The starting design is a 94-residue minibinder that lays its third strand along a strand of the target, acetolactate synthase from Alphaproteobacteria, and rests its third helix on the neighbouring surface.

Target sequence: MTERLTIHFTPAEGAVLRMLGLVERRGYLLRHVTMKEDGGTASLVIDVEPRDSGRRVEVVAQQLGRLIDVNSVNLATPDAGSFS

Starting binder sequence: SKRIERIFQEAVEELIKNGGISPEAIAILKKLKVRFDFTDDGKIVTVTVVDEQGNTLIIWYQTKMKPKKIKEAFKAALMLFVMSLAYLYRVAAQ

Modelled complex:
């Protein structure tokens, strides 16, 4: 199951590596990454897939939010209709 | 443009040389297949990276970004992709 994280952050050297490194260490495979930069802030939209069952993406989102570079983290399923 | 393809190749070479990734991850990186797709106006590039098992990484970004930032993004995404695959292959072999 693929999960989408939208990360708003202050762009600094190595910030992307720190964010993506955390995601990888928490046991997720990166499937898609979009990066945009606008006026001193940036956004990273990533689609991640757990390498095994039982992982909770909410934990990763909370941990990302603790990073000094990160202003906010939003969690969404790429297919928002999957509950239907 | 061929410039983005060169930046990607440089990112791969730098990961192999100085990336701090395992020999297993380097082996995976060397076998990846890559495709570049540009929008008609050339403002957006999509890079599709596939391993031998069909695992796919897609990197999307605005070509107006500075080449150094593009290369950094390629390196970060590729490193995490191949490290994740090395783990996945190891688990699958058990």
């Amino acid at each position: 199951m693929t999960e989408r994280l939208t990360i708003h952050f202050t762009p600094a050297e190595g910030a992307v590596l720190r964010m993506l490194g955390l995601v990888e260490r928490r046991g997720y495979l990166l499937r898609h990454v979009t990066m945009k930069e606008d006026g001193g802030t940036a956004s990273l939209v990533i689609d991640v897939e757990p390498r095994d069952s039982g992982r909770r993406v909410e934990v990763v989102a909370q941990q990302l939010g603790r990073l000094i570079d990160v202003n906010s983290v939003n969690l969404a399923t790429p297919d928002a209709g999957s509950f239907s | 443009s061929k410039r983005i393809e060169r930046i990607f190749q440089e990112a791969v070479e730098e990961l192999i040389k100085n990336g701090g990734i395992s020999p297993e991850a380097i082996a995976i990186l060397k076998k990846l297949k890559v495709r570049f797709d540009f929008t008609d106006d050339g403002k957006i590039v999509t890079v599709t990276v596939v391993d031998e098992q069909g695992n796919t990484l897609i990197i999307w970004y605005q070509t107006k970004m500075k080449p150094k930032k593009i290369k950094e993004a390629f390196k970060a995404a590729l490193m995490l992709f191949v490290m994740s695959l090395a783990y996945l292959y190891r688990v699958a072999a058990q």

Binder Ile58 and Trp60 pair with target Arg31 and Val33 through backbone hydrogen bonds. On the binder helix, Ala76 and Leu80 cover target Val16, Leu17, Leu20 and Glu24, while Lys69 forms a salt bridge with target Glu37. All structures and effects on binding here are computed, not measured.

In the Y61F mutant, the predicted interaction with the target is greatly strengthened. Tyr61, on the binder's pairing strand, only grazes target Met35, whereas phenylalanine packs against it. Removing the hydroxyl probably suits these nonpolar surroundings. This mutant becomes the parent sequence.

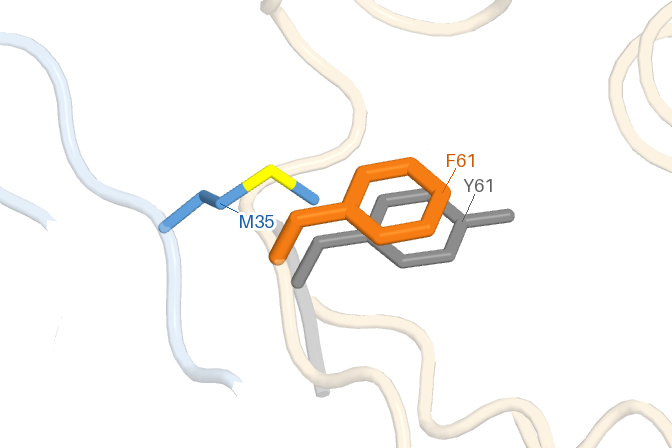
Y61F beside target Met35, with the old side chain in gray, the new one in orange and the target in blue. In every panel, a dashed line is a polar contact in that particular model; a bond that most other predictions lack is treated as absent in the text.

With A73L in place, the binder is predicted to bind far better. Ala73 on the binder helix reaches only target Met35, while leucine spans both Val33 and Met35, plausibly filling space that a methyl group leaves empty. Binder Met65 now meets Met35 as Phe61 eases away, and binder Glu72 engages target Gly14 and the Ala15 backbone. The substitution is carried forward.

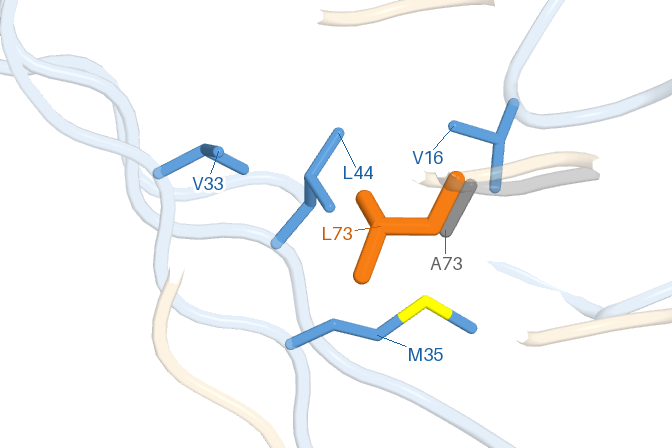
A73L among target Val16, Val33, Met35 and Leu44.

For F81Y, the computed verdict is neutral for binding. Phe81 on the binder helix rests against target Leu29, but tyrosine only skims Leu29 and Leu30. Elsewhere, binder Lys69 gains a hydrogen bond to the backbone of target Pro11. The parent sequence keeps Phe81.

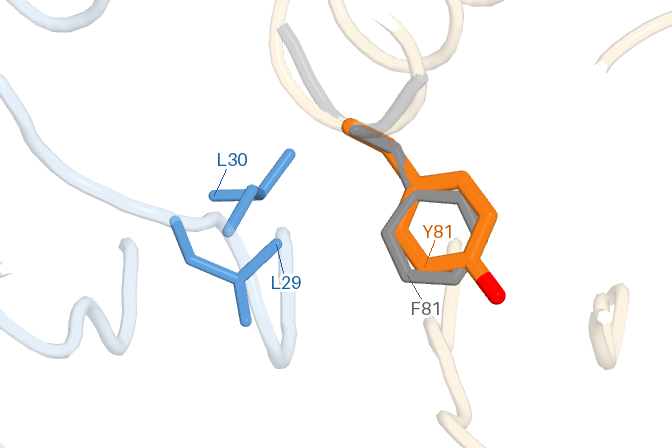
F81Y next to target Leu29 and Leu30.

W60T is evaluated next, and the prediction is neutral. Threonine keeps the strand's backbone bonds to target Val33 and Met35 and its contact with Thr34, trading contact with Lys36 for a hydrogen bond to His32. Binder Glu72 loses its bond to target Ala15. The large indole appears dispensable, but the parent sequence is unchanged.

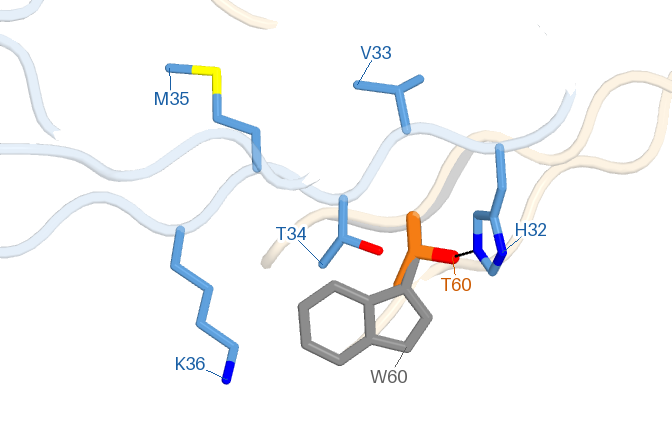
W60T opposite the target strand from His32 to Lys36.

The complex bearing W60E is expected to be about as tight as that of the parent sequence. Glutamate hydrogen-bonds to target His32 and Thr34, while the Lys36 contact and binder Glu72's bond to target Ala15 again disappear. Three very different residues support the same backbone pairing, suggesting that the main chain matters most here. Glutamate is not adopted.

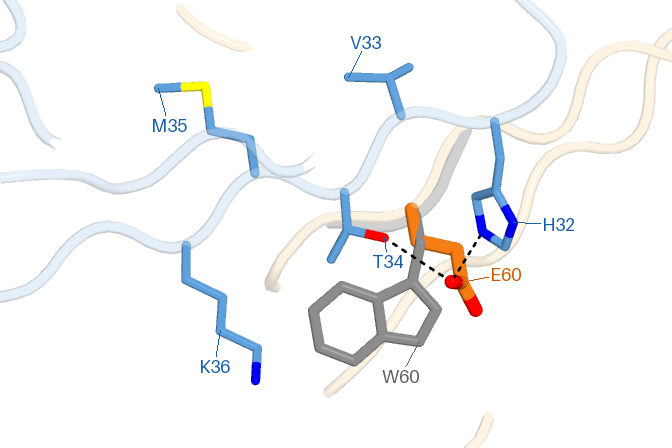
W60E with target His32, Val33, Thr34, Met35 and Lys36.

The predicted change in binding for W60T/K69L/L80N/M83K is an increase. Binder Thr60 preserves the strand pairing, and Leu69 exchanges the salt bridge with target Glu37 for packing against Met35. Binder Asn80 gives up leucine's contacts with target Leu20 and Val23, but its amide bonds to the backbone of Tyr28 and Leu30. Binder Lys83 adds a salt bridge to target Glu24, which methionine merely touched. Binder Ser84 loses its bond to target Tyr28, and binder Leu85 its contact with Leu29.

Since W60T alone is neutral, the helix substitutions are the likelier source of the gain, though none is isolated. All four enter the parent sequence.

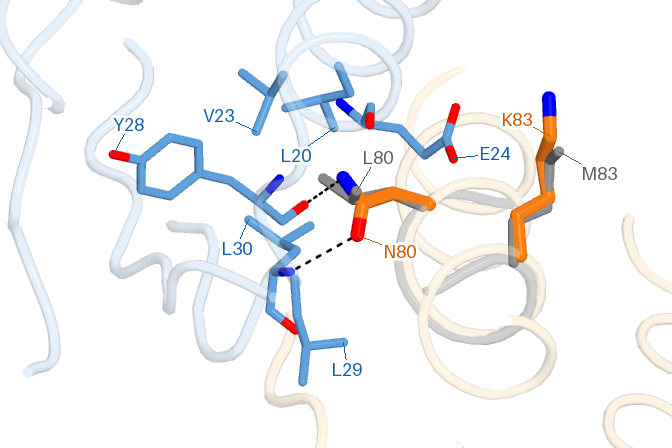
L80N and M83K near target Leu20, Val23, Glu24 and Tyr28 to Leu30.

In the F61I mutant, the modelled interaction is preserved. Both side chains only brush target Met35 in this background, and binder Leu69 and Leu73 pick up target Pro11 and Val16, respectively. Position 61 seems not to need an aromatic ring, but Phe61 stays.

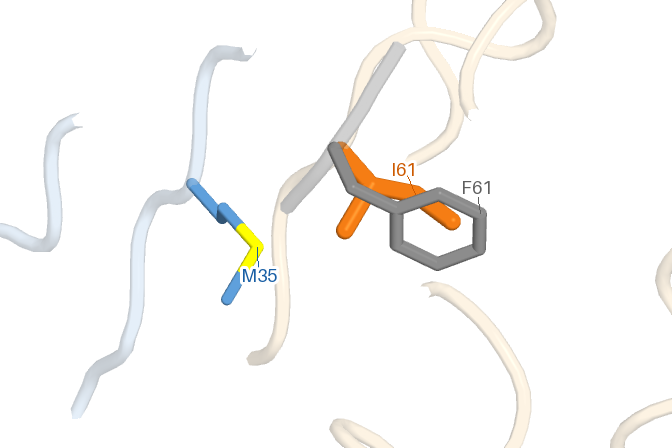
F61I beside target Met35.

With K64S in place, the binder is expected to bind about the same. Neither lysine nor serine makes a lasting target contact from this binder loop, which fits the result. Binder Leu69 gains contact with target Pro11, and the substitution is set aside.

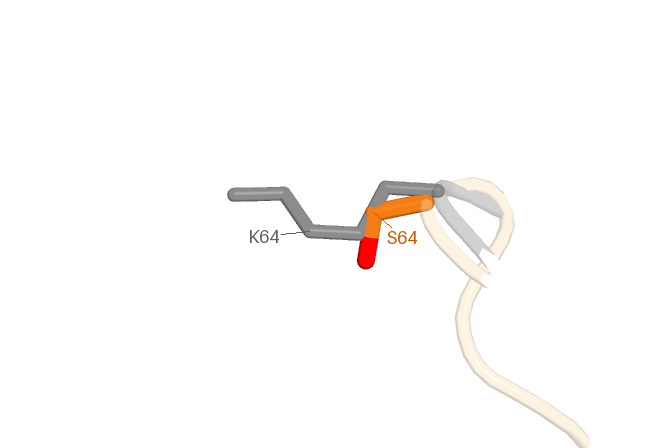
K64S, with no target residue near enough to be drawn.

For L57E/I59V/F61M/E72M, the computed verdict is destabilizing for binding. In the parent sequence, binder Glu72 hydrogen-bonds to the backbone of target Gly14, Ala15, Val16 and Leu17. A target helix begins there, and the free amide groups at such a helix start suit a carboxylate cap. Methionine loses all these bonds and touches only Leu17.

On the binder strand, Glu57 keeps target Leu30 but loses Arg31, while Val59 and Met61 behave much like their predecessors. Binder Lys83 also loses its salt bridge. The missing cap is a plausible cause, though the substitutions cannot be separated. The parent sequence stands.

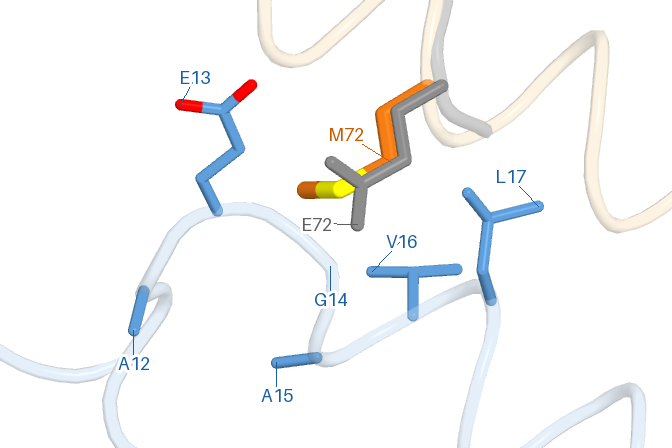
E72M beside target Ala12 to Leu17.

I58T/Q62E/A76G/S84N is evaluated, and the prediction is neutral. Binder Thr58 keeps the backbone pairing and hydrogen-bonds to target His32, and binder Asn84 adds a bond to the target Tyr28 backbone. Against this, binder Glu62 lets go of target Lys36 and Glu37, and Gly76 loses alanine's packing on the target helix. Binder Glu72 also sheds its bonds to target Ala15 and Val16, leaving a partial cap. Gains and losses may cancel, and nothing is carried forward.

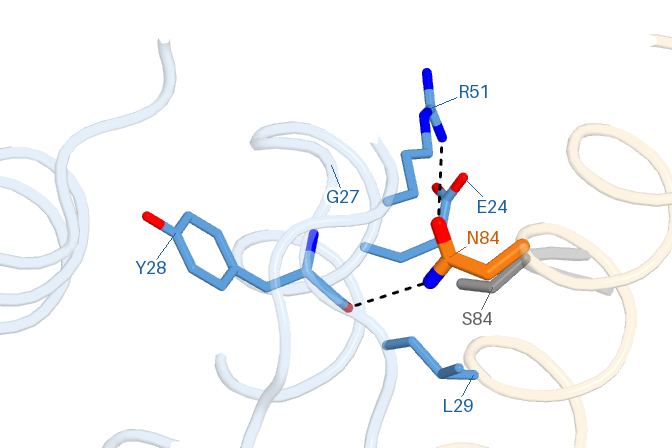
S84N with target Glu24, Gly27, Tyr28, Leu29 and Arg51.

The complex bearing I58A/F61L/E72M/L73H is predicted to be looser than that of the parent sequence. Binder Ala58 and Leu61 retain their predecessors' contacts, but Met72 again removes the cap. Binder His73 still meets target Val33 and Met35, although its polar ring may suit them less well than leucine does. A second decline involving E72M strengthens the case for Glu72 without isolating it. This mutant is dropped.

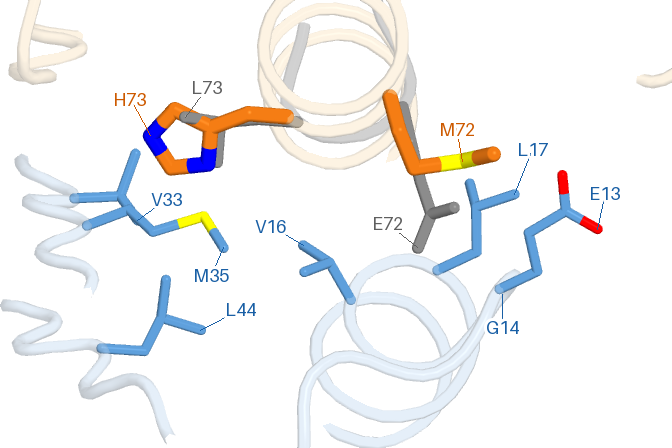
E72M and L73H near target Gly14, Val16, Leu17, Val33 and Met35.

For S1N/Q53E/T56I/L88M, the predicted change in binding is essentially none. Binder loop positions 1 and 53 have no persistent target contact before or after, and position 56 only grazes target Arg31 either way. Binder Met88 lies against target Arg51 as leucine does. The parent sequence is retained.

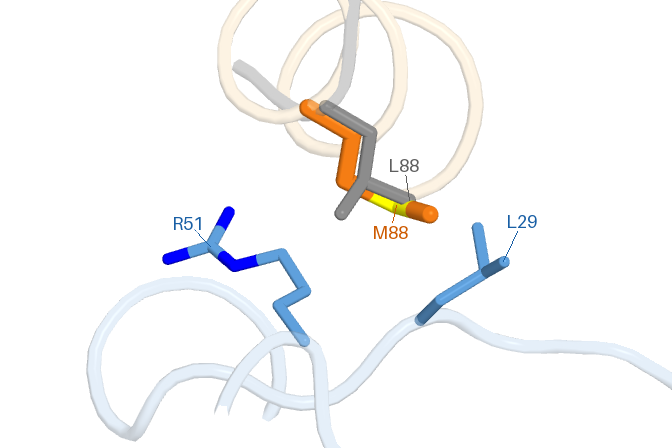
L88M next to target Leu29 and Arg51.

In the Q62E mutant, the computed interaction is maintained. Gln62 on the binder strand contacts target Lys36 and bonds to the Glu37 backbone, whereas glutamate only skims Met35 and Glu37. The glutamine contacts therefore seem to contribute little, though Gln62 remains.

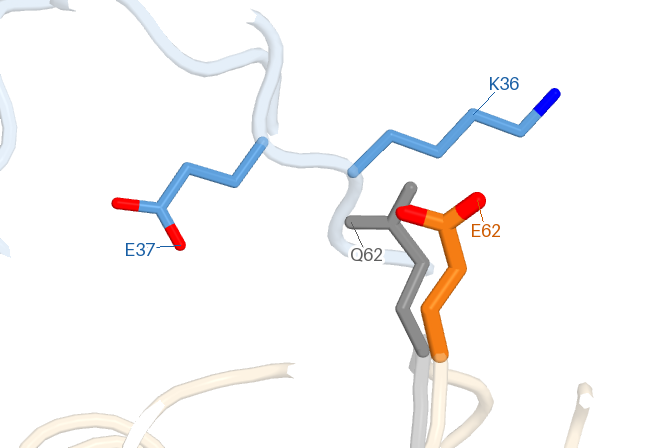
Q62E beside target Lys36 and Glu37.

With T56V/Q62D/K83M/S84N in place, the binder is predicted to bind much as before. Binder Val56 gains a backbone bond to target Arg31, and Asn84 bonds to the backbone of target Tyr28. Binder Asp62 loses the glutamine contacts, and Met83 touches target Glu24 without a salt bridge. That ion pair looks dispensable, at least in this combination. None of these substitutions is kept.

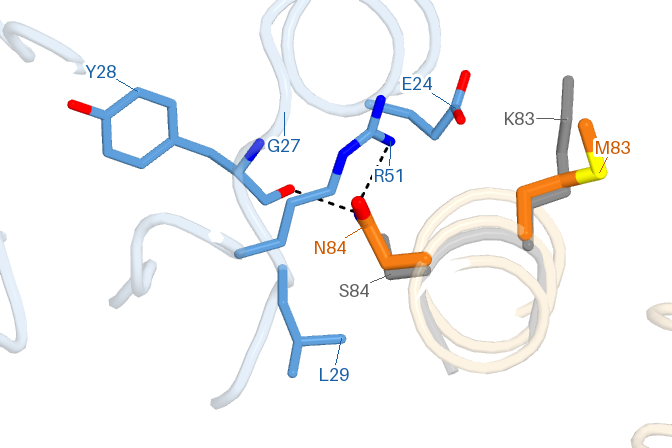
S84N and K83M among target Glu24, Gly27, Tyr28, Leu29 and Arg51.

For N80S, the modelled verdict is neutral. Binder Asn80 bonds to the backbone of target Tyr28 and Leu30, while the shorter serine turns to the backbone of Leu20, and binder Ser84 picks up Tyr28. Either small polar residue apparently finds a main-chain partner here. Asn80 is retained.

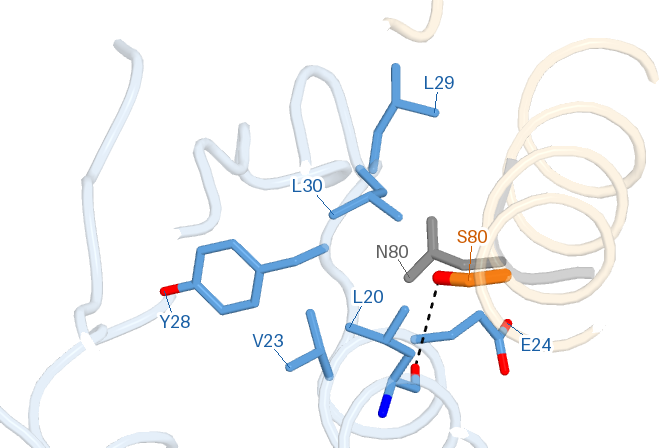
N80S near target Leu20, Val23, Glu24 and Tyr28 to Leu30.

Y87E is evaluated, and the prediction is neutral. Tyr87 on the binder helix lies against target Arg51 and Asp52 and hydrogen-bonds to the latter, while glutamate hardly reaches Arg51. Binder Leu69 and Leu85 gain contacts with target Pro11 and Leu29, but the contacts do not clearly explain the tolerance. The parent sequence keeps Tyr87.

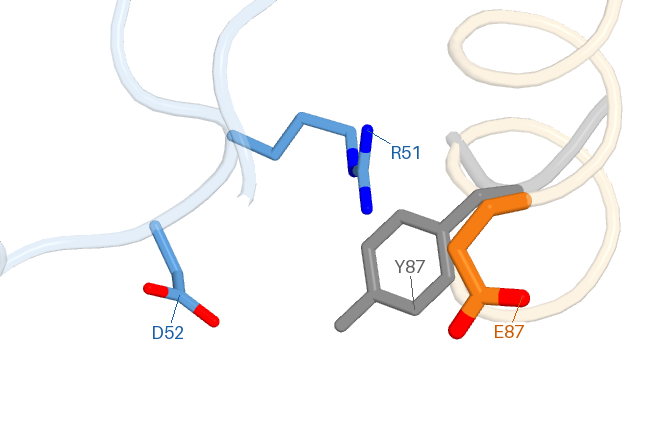
Y87E beside target Arg51 and Asp52.

The best design overall is W60T/Y61F/K69L/A73L/L80N/M83K, which has a confidently modelled interface and is predicted to bind far better than the start.

Final binder sequence: SKRIERIFQEAVEELIKNGGISPEAIAILKKLKVRFDFTDDGKIVTVTVVDEQGNTLIITFQTKMKPKLIKELFKAALMNFVKSLAYLYRVAAQ

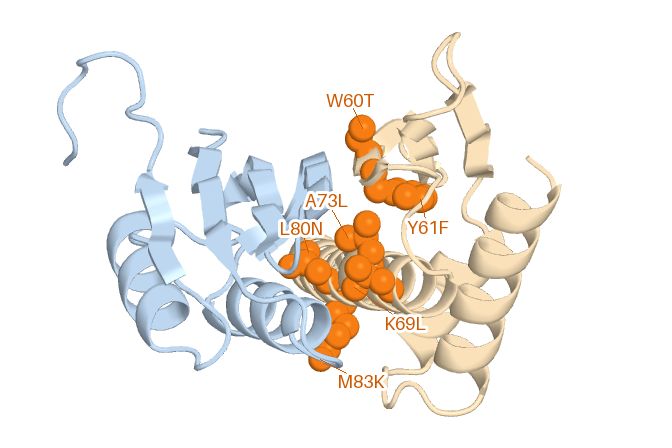
The final complex, with the target in pale blue, the binder in pale orange and side chains that differ from the start as orange spheres.

The predictions favor a binder that pairs its backbone at positions 58 and 60 with target Arg31, Val33 and Met35, and surrounds the latter two with nonpolar side chains. The clearest preferences are leucine over alanine at binder position 73 and phenylalanine over tyrosine at 61, where isoleucine does about as well as phenylalanine. Binder Leu69, Asn80 and Lys83 are favored as a group, introduced alongside Thr60, with serine also accepted at 80. Glutamate at 72 appears valuable as a cap for the target helix, though that evidence comes only from combined substitutions.

Binder positions 60, 62, 64 and 87 tolerate the side chains tried, and extra hydrogen bonds alone do not assure a predicted gain. The things to avoid are a tyrosine hydroxyl at 61, too small a side chain at 73 and, less certainly, histidine at 73 or removal of the carboxylate at 72.